# Tuning a nanobody against MqsR, substitution by substitution

The target was the bacterial motility quorum-sensing regulator MqsR: MEKRRAHYDLRAIQAQMSTVAGLRMTVTARHDALRAGVSLQAAVSIIQTLDQTCFYKSMTTHRSHDVWQDVYHGSWRGRMLYIKFQQDATGYFTISFKDI

The starting nanobody, numbered sequentially along its chain, was: EVQLVESGGGLVQPGGSLRLSCAASGRTFDIQKMGWFRQAPGKGRELVASINWLTGNTYYPDSVEGRFTISRDNAKRMVYLQMNSLRAEDTAVYYCAALAIYEDSGPKRYWGQGTQVTVSS

This is the structural model for those sequences.
Amino acid sequence: MEKRRAHYDLRAIQAQMSTVAGLRMTVTARHDALRAGVSLQAAVSIIQTLDQTCFYKSMTTHRSHDVWQDVYHGSWRGRMLYIKFQQDATGYFTISFKDI
Amino acid sequence: EVQLVESGGGLVQPGGSLRLSCAASGRTFDIQKMGWFRQAPGKGRELVASINWLTGNTYYPDSVEGRFTISRDNAKRMVYLQMNSLRAEDTAVYYCAALAIYEDSGPKRYWGQGTQVTVSS
Repeated sequence: MEKRRAHYDLRAIQAQMSTVAGLRMTVTARHDALRAGVSLQAAVSIIQTLDQTCFYKSMTTHRSHDVWQDVYHGSWRGRMLYIKFQQDATGYFTISFKDI
Repeated sequence: EVQLVESGGGLVQPGGSLRLSCAASGRTFDIQKMGWFRQAPGKGRELVASINWLTGNTYYPDSVEGRFTISRDNAKRMVYLQMNSLRAEDTAVYYCAALAIYEDSGPKRYWGQGTQVTVSS
């Protein structure tokens, strides 16, 4: 499923993700960020600059129709990044962070 | 560093139009967003338009929506503000701004020198 508005409050995500520890990146997201030449501190900075103009879509997975994932397009050195956030009981996670 | 130079300000009658231009130079490849702010005498600087540098998506506050349009020309490193249906309360110094991210230094905001817009009969 997809929708045209963010499911999660971006300001709350940014508040949690103001430090490298707060990124809560999955192993895949961390690996892809580093392959894109984005240090973890740079990822914090990129996430802090996101706003409504960066929002792309919110979506659910085929496996879980109740779990929303918010997708943003970020920018790094003139390249577009696919950045995806999800929430669980403990907080927000960065589950994608890769070149498009 | 990013350098920003505005032009196009001037005196215009109420109901008139002006087009502001902003030329960006220097290390521009990490620009995230460009925008226009204004500052009237005795007031703080307020955002009047922004544009996402890669997607082209725009934002306007209610005070100018429908009257102002921001646009860009990426090849020329230019950002424009078309101001229509101008009112006396639009009188201010208008500043071009850029938000960039540099590795390990975090977000940095850059400002132009400003261009005066005066709406008066």

All structures and binding effects described here were computed, not measured.

## Design 1: position 29

The first substitution changed the nanobody's phenylalanine 29, in the CDR1 binding loop, to tryptophan. The starting design had no reliable docking pose, so Phe29 had no known partners.

The larger ring was expected to reduce affinity. The pose stayed uncertain, leaving no contacts to explain why, and the starting sequence remained the baseline.

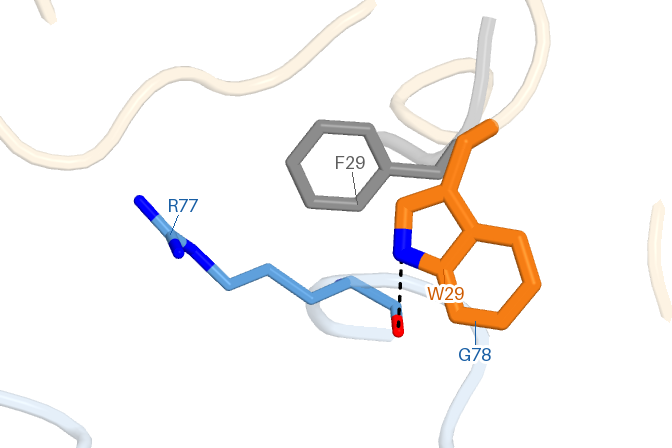
Phenylalanine 29 to tryptophan near target Arg77 and Gly78, with the old side chain in gray, the new one in orange and target residues in blue. Throughout, dashed lines are the polar contacts of just the one model drawn; the text follows the consensus of the predictions, so the two can differ.

## Design 2: position 29

Here phenylalanine 29 went to aspartate, trading an aromatic ring for a small, negatively charged group.

Affinity was expected to fall. No convincing complex emerged to suggest a cause, and the substitution was dropped.

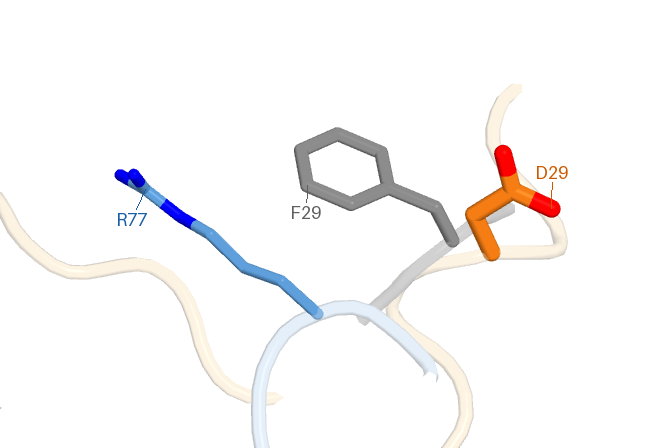
Phenylalanine 29 to aspartate, with target Arg77.

## Design 3: positions 33 and 52

This design combined lysine 33 to alanine in CDR1 with asparagine 52 to phenylalanine in CDR2. Neither original residue had dependable contacts.

Replacing these polar side chains with nonpolar ones was expected to reduce affinity. With docking still unresolved, neither could be singled out, and both were discarded.

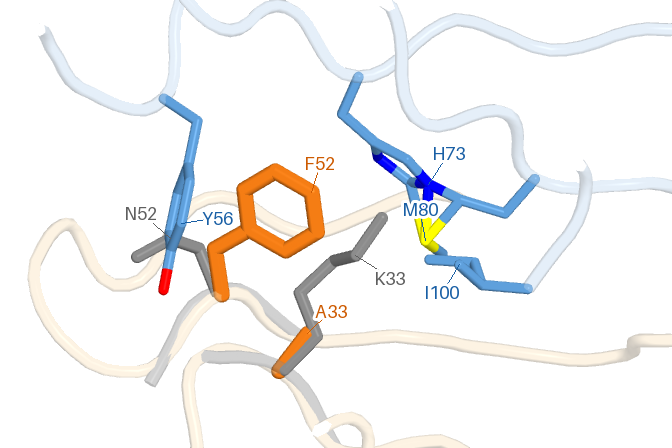
Lysine 33 to alanine and asparagine 52 to phenylalanine, with the old binder laid onto the new pose beside target Tyr56, His73, Met80 and Ile100.

## Design 4: position 99

In CDR3, leucine 99, also without established partners, was changed to histidine.

The expected effect was lower affinity. The model again offered no trustworthy interface to interpret, so the baseline stood.

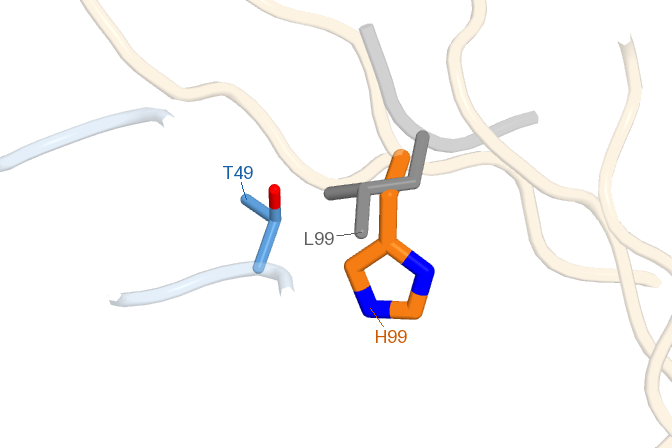
Leucine 99 to histidine, with target Thr49.

## Design 5: positions 30 and 107

Aspartate 30 to valine removed a charge from CDR1, while proline 107 to glutamine lifted a backbone constraint in CDR3. What either original residue touched was unknown.

Together they were expected to reduce affinity. The pose remained too uncertain to say why, and neither was kept.

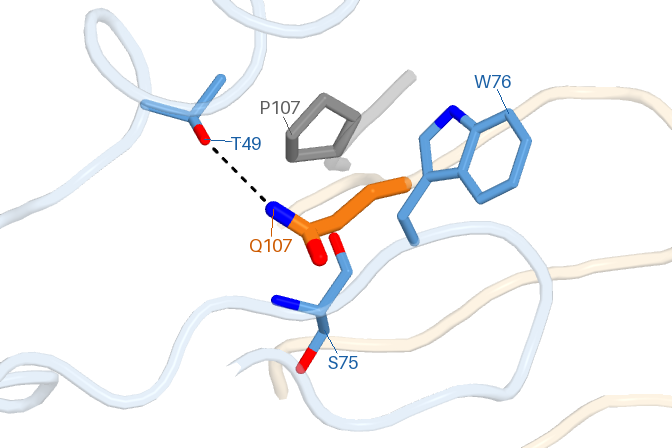
Proline 107 to glutamine, with the old binder laid onto the new pose beside target Thr49, Ser75 and Trp76.

## Design 6: position 29

Phenylalanine 29, still without a defined place on the target, was changed to leucine.

This substitution was expected to enhance affinity, and it became the baseline. The nanobody now docked in an interpretable pose, with Leu29 grazing the target's Arg77–Gly78 loop. Since tryptophan and aspartate had both fared worse, a medium-sized aliphatic side chain may suit this spot, though such light contact hardly explains the gain.

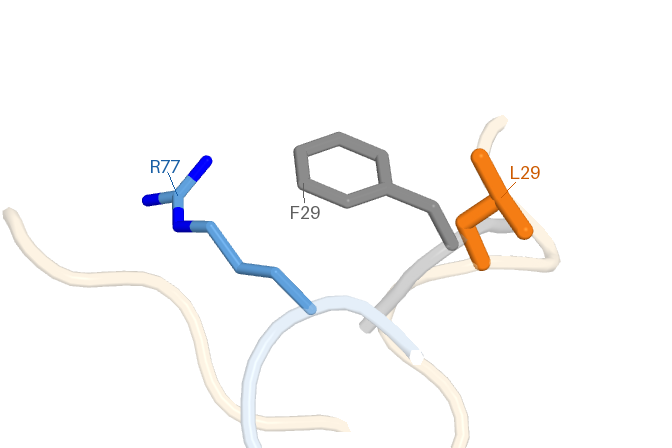
Phenylalanine 29 to leucine, with target Arg77.

## Design 7: position 102

Tyrosine 102 in CDR3, which made no consistent contact with MqsR, was changed to serine.

The substitution was expected to enhance affinity greatly and was carried forward. Ser102 had no stable partner either, but CDR1 changed its grip. Its Asp30 packed against target Trp76 and hydrogen-bonded to the backbone of target Arg77, while its Gln32 hydrogen-bonded to target Thr49. The nanobody's Arg27 also no longer sat close to Arg77, easing a likely repulsion between positive charges. Removing the ring probably helped indirectly, by letting the loops settle differently.

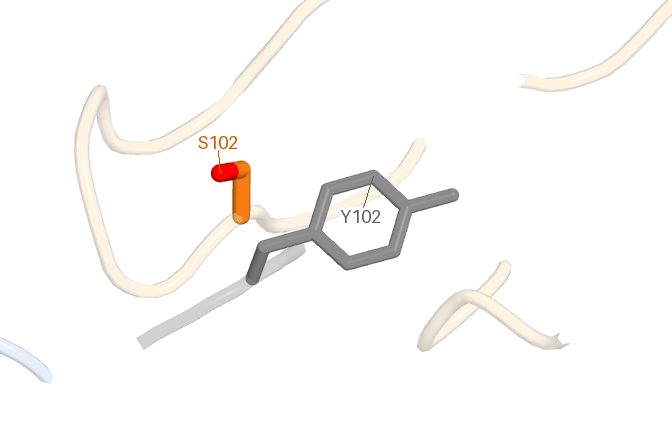
Tyrosine 102 to serine, with no target residue near enough to be drawn.

## Design 8: positions 101 and 109

Two CDR3 substitutions came together: isoleucine 101 to valine and arginine 109 to tyrosine. Ile101 had nestled between the target's helix (Ser45, Ile46 and Thr49) and its strand residue Trp76. Arg109 had no regular partner.

The pair was expected to reduce affinity and was set aside. Val101 packed only against Thr49, and Tyr109 found no lasting contact. The nanobody's Leu29 and Leu54 gained contacts along target Arg77 to Arg79, but the new interactions of its Asp30 and Gln32 disappeared. That shift may have been the cost, although it could not be assigned to either substitution.

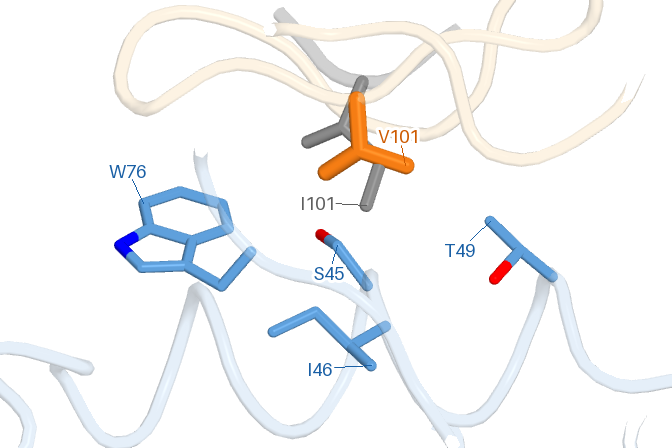
Isoleucine 101 to valine, with target Ser45, Ile46, Thr49 and Trp76.

## Design 9: positions 52 and 101

This design paired asparagine 52 to valine with isoleucine 101 to phenylalanine. Asn52 had hydrogen-bonded to target Thr53, and Ile101 lay between the target's helix and Trp76.

A large drop in affinity was expected, and the nanobody no longer docked reliably. Valine's side chain cannot hydrogen-bond, and phenylalanine may have crowded the space at 101. Either could have been responsible, and neither was retained.

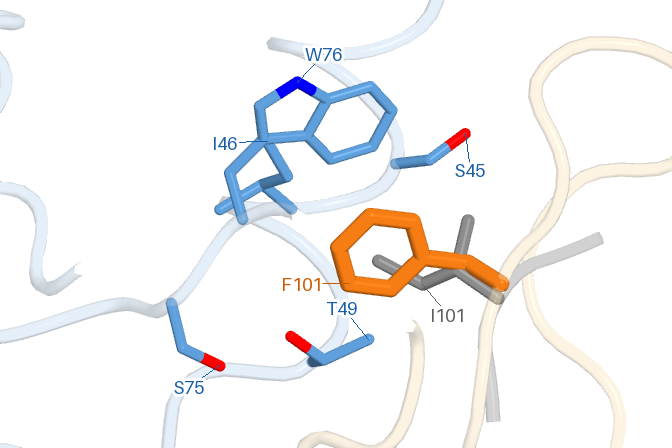
Isoleucine 101 to phenylalanine, with target Ser45, Ile46, Thr49, Ser75 and Trp76.

## Design 10: positions 33 and 101

Lysine 33 to serine was combined with isoleucine 101 to valine. Lys33 had packed against target Asp51, formed a salt bridge with it and hydrogen-bonded to the backbone of target Thr49. Ile101 still occupied its site beside the target's Trp76.

This combination was expected to enhance affinity and became the baseline. Ser33 hydrogen-bonded to Asp51, and this time Val101 preserved the isoleucine's packing. The nanobody's Gln32, Asn52 and Thr55 gained packing against target Cys54, Thr53 and Met80, respectively. Its Asp30 let go of Trp76 and Arg77, and its Asn57 stopped packing against Thr53.

Shorter side chains may have allowed a snugger fit. The contrast with design 8 suggested that valine's effect depended on the substitution accompanying it.

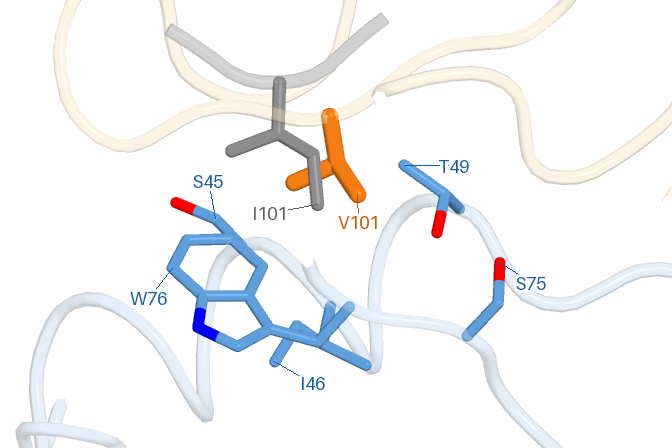
Isoleucine 101 to valine, with target Ser45, Ile46, Thr49, Ser75 and Trp76.

## Design 11: positions 59 and 107

The substitutions were tyrosine 59 to tryptophan in CDR2 and proline 107 to aspartate in CDR3. Tyr59 had rested on target Gln52, and Pro107 on target Ser45 and Gln48.

They were expected to reduce affinity sharply and were not kept. No dependable pose survived. Aspartate may have loosened CDR3 while placing a charge against an uncharged patch of helix, or tryptophan may have been too bulky. This design could not separate the two.

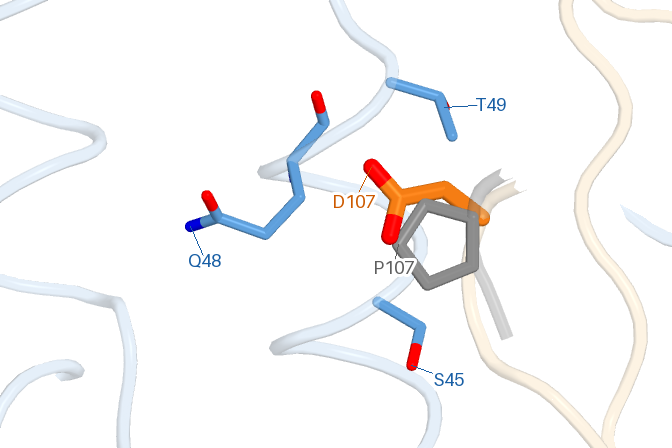
Proline 107 to aspartate, with the variant laid onto the earlier pose beside target Ser45, Gln48 and Thr49.

## Design 12: positions 99 and 102

Within CDR3, leucine 99 went to lysine and serine 102 to methionine. Leu99 had packed against target Thr49, while Ser102 only brushed target Trp76.

Higher affinity was expected, and both substitutions entered the baseline. Lys99 kept the Thr49 packing, hydrogen-bonded to that residue's backbone and formed a salt bridge with target Asp51. The backbones of Met102 and the nanobody's Ser105 hydrogen-bonded to target Ser45, and its Gln32 gained a hydrogen bond to Asp51.

Lysine plausibly suited the site because its long stem could pack like leucine while its tip reached the acid, restoring interactions once made by Lys33. Its contribution was not isolated from methionine's, however.

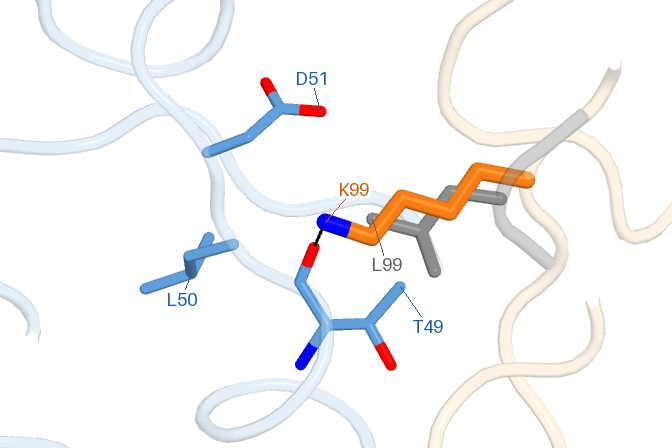
Leucine 99 to lysine, with target Thr49, Leu50 and Asp51.

## Design 13: position 52

Asparagine 52, which packed against target Thr53, was changed to lysine.

This was expected to reduce affinity severely, so Asn52 stayed. Docking became unreliable, even though the target's acidic Asp51 lay nearby. Together with the earlier designs carrying phenylalanine or valine here, the result suggested that this position needs a compact polar side chain.

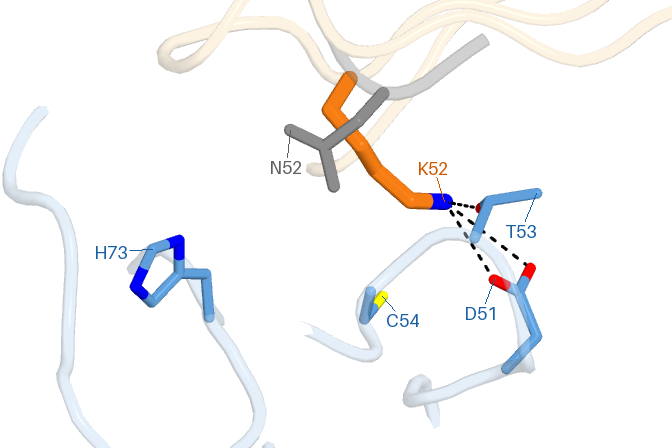
Asparagine 52 to lysine, with target Asp51, Thr53, Cys54 and His73.

## Design 14: position 54

In CDR2, leucine 54 was changed to proline. The leucine had lain across target Gly78, Arg79 and Met80, where a loop runs into a strand.

Expected affinity fell steeply, and the substitution was rejected. Pro54 lost that packing and only skimmed target Ser75, while the nanobody's Gln32 lost its own packing against Ser75. Proline probably lacked the reach to cover this patch, and it may also have distorted CDR2.

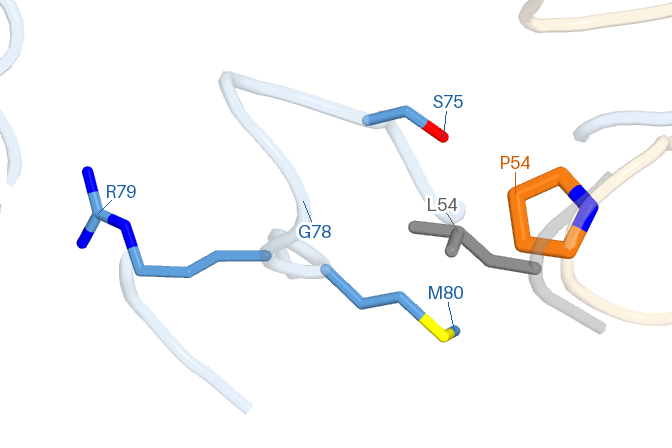
Leucine 54 to proline, with target Ser75, Gly78, Arg79 and Met80.

## Design 15: position 59

Tyrosine 59 to phenylalanine removed the hydroxyl from the ring resting on target Gln52.

Affinity was expected to stay about the same, and the baseline was retained. Phe59 packed against Gln52 as well, suggesting that the hydroxyl added little.

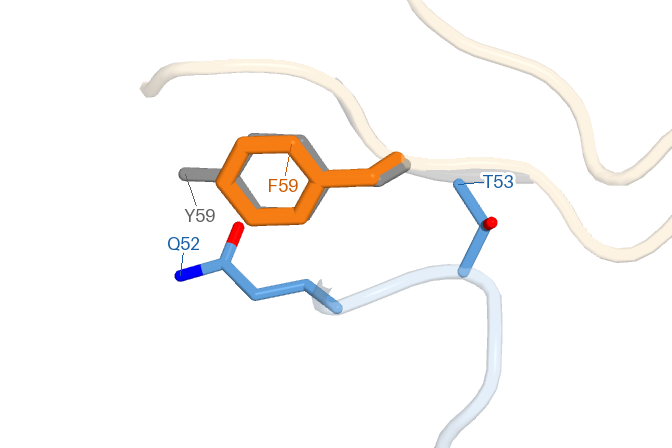
Tyrosine 59 to phenylalanine, with target Gln52 and Thr53.

## Design 16: position 59

Tyrosine 59 to arginine put a flexible, positively charged side chain in place of the ring on target Gln52.

Little change in affinity was expected, so tyrosine stayed. Arg59 packed against target Gln52 and Thr53 and hydrogen-bonded to the Gln52 backbone. The cost of ordering and partly desolvating an arginine may have offset those extra interactions.

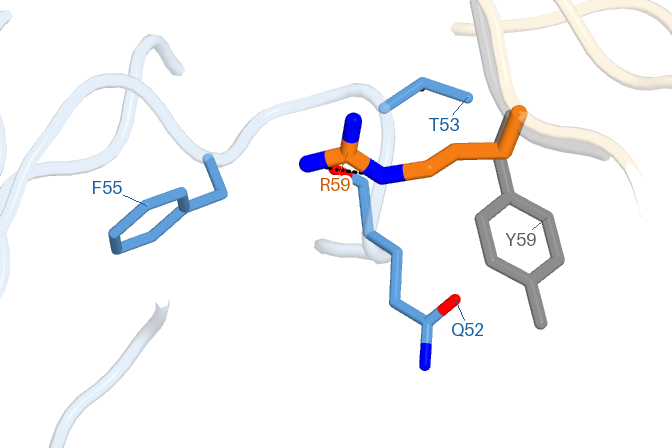
Tyrosine 59 to arginine, with target Gln52, Thr53 and Phe55.

## Design 17: position 51

Isoleucine 51, at the base of the nanobody's CDR2, was changed to proline. It had made only glancing contact with target Thr53.

The substitution was expected to reduce affinity greatly and was discarded. No credible pose remained, which so light a contact could not explain. In nanobodies this residue usually faces inward from a strand, so proline probably disturbed the support for CDR2.

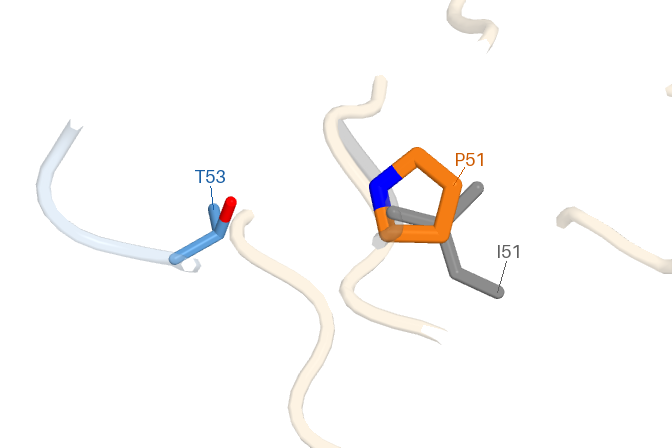
Isoleucine 51 to proline, with target Thr53.

## The best design

Design 12 was the best overall: EVQLVESGGGLVQPGGSLRLSCAASGRTLDIQSMGWFRQAPGKGRELVASINWLTGNTYYPDSVEGRFTISRDNAKRMVYLQMNSLRAEDTAVYYCAAKAVMEDSGPKRYWGQGTQVTVSS

It differed from the start by phenylalanine 29 to leucine, lysine 33 to serine, leucine 99 to lysine, isoleucine 101 to valine and tyrosine 102 to methionine (by way of serine). Its interface was predicted with confidence, and its expected affinity was far higher than the starting nanobody's.

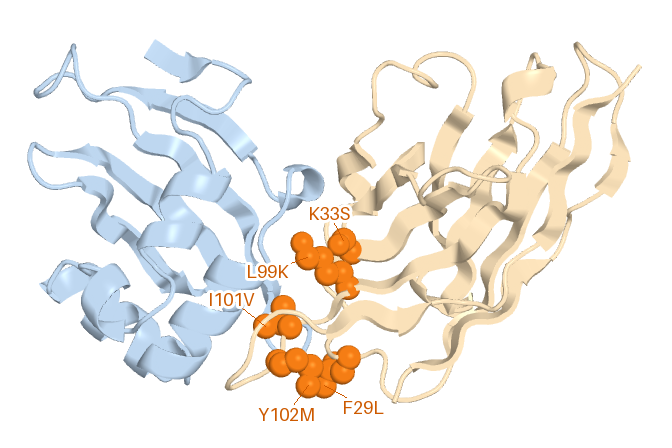
The whole final complex, with the target in pale blue, the binder in pale orange and side chains that differ from the start as orange spheres.

## What MqsR wants from a binder

Around target Thr49 and Asp51, the predictions favored polar partners: a long, positive lysine at nanobody position 99, a small serine at 33 and glutamine at 32. All three engaged Asp51, while Lys99 and Gln32 also hydrogen-bonded to the Thr49 backbone.

Between the target's helix and Trp76, they favored a compact, branched hydrophobic residue at 101, either valine or isoleucine. The nanobody's Pro107 lay against the helix, its backbone at 102, 103 and 105 hydrogen-bonded to target Ser45, and its Glu103 formed a salt bridge with target Arg77.

Along target Arg77 to Met80, leucines at nanobody positions 29 and 54 were favored, with Thr55 adding packing. Near target Thr53, the nanobody's Asn52 and Asn57 supplied small polar side chains. Position 59 was more forgiving, accepting tyrosine, phenylalanine or arginine.

The predictions argued against proline at 51 or 54, lysine at 52, tyrosine at 102, and tryptophan or aspartate at 29. Histidine at 99 also fared poorly, though only before a reliable pose existed. Phenylalanine at 101, nonpolar residues at 52, tryptophan at 59 and replacements for Pro107 appeared only in unfavorable pairs, so they call for caution rather than firm exclusion.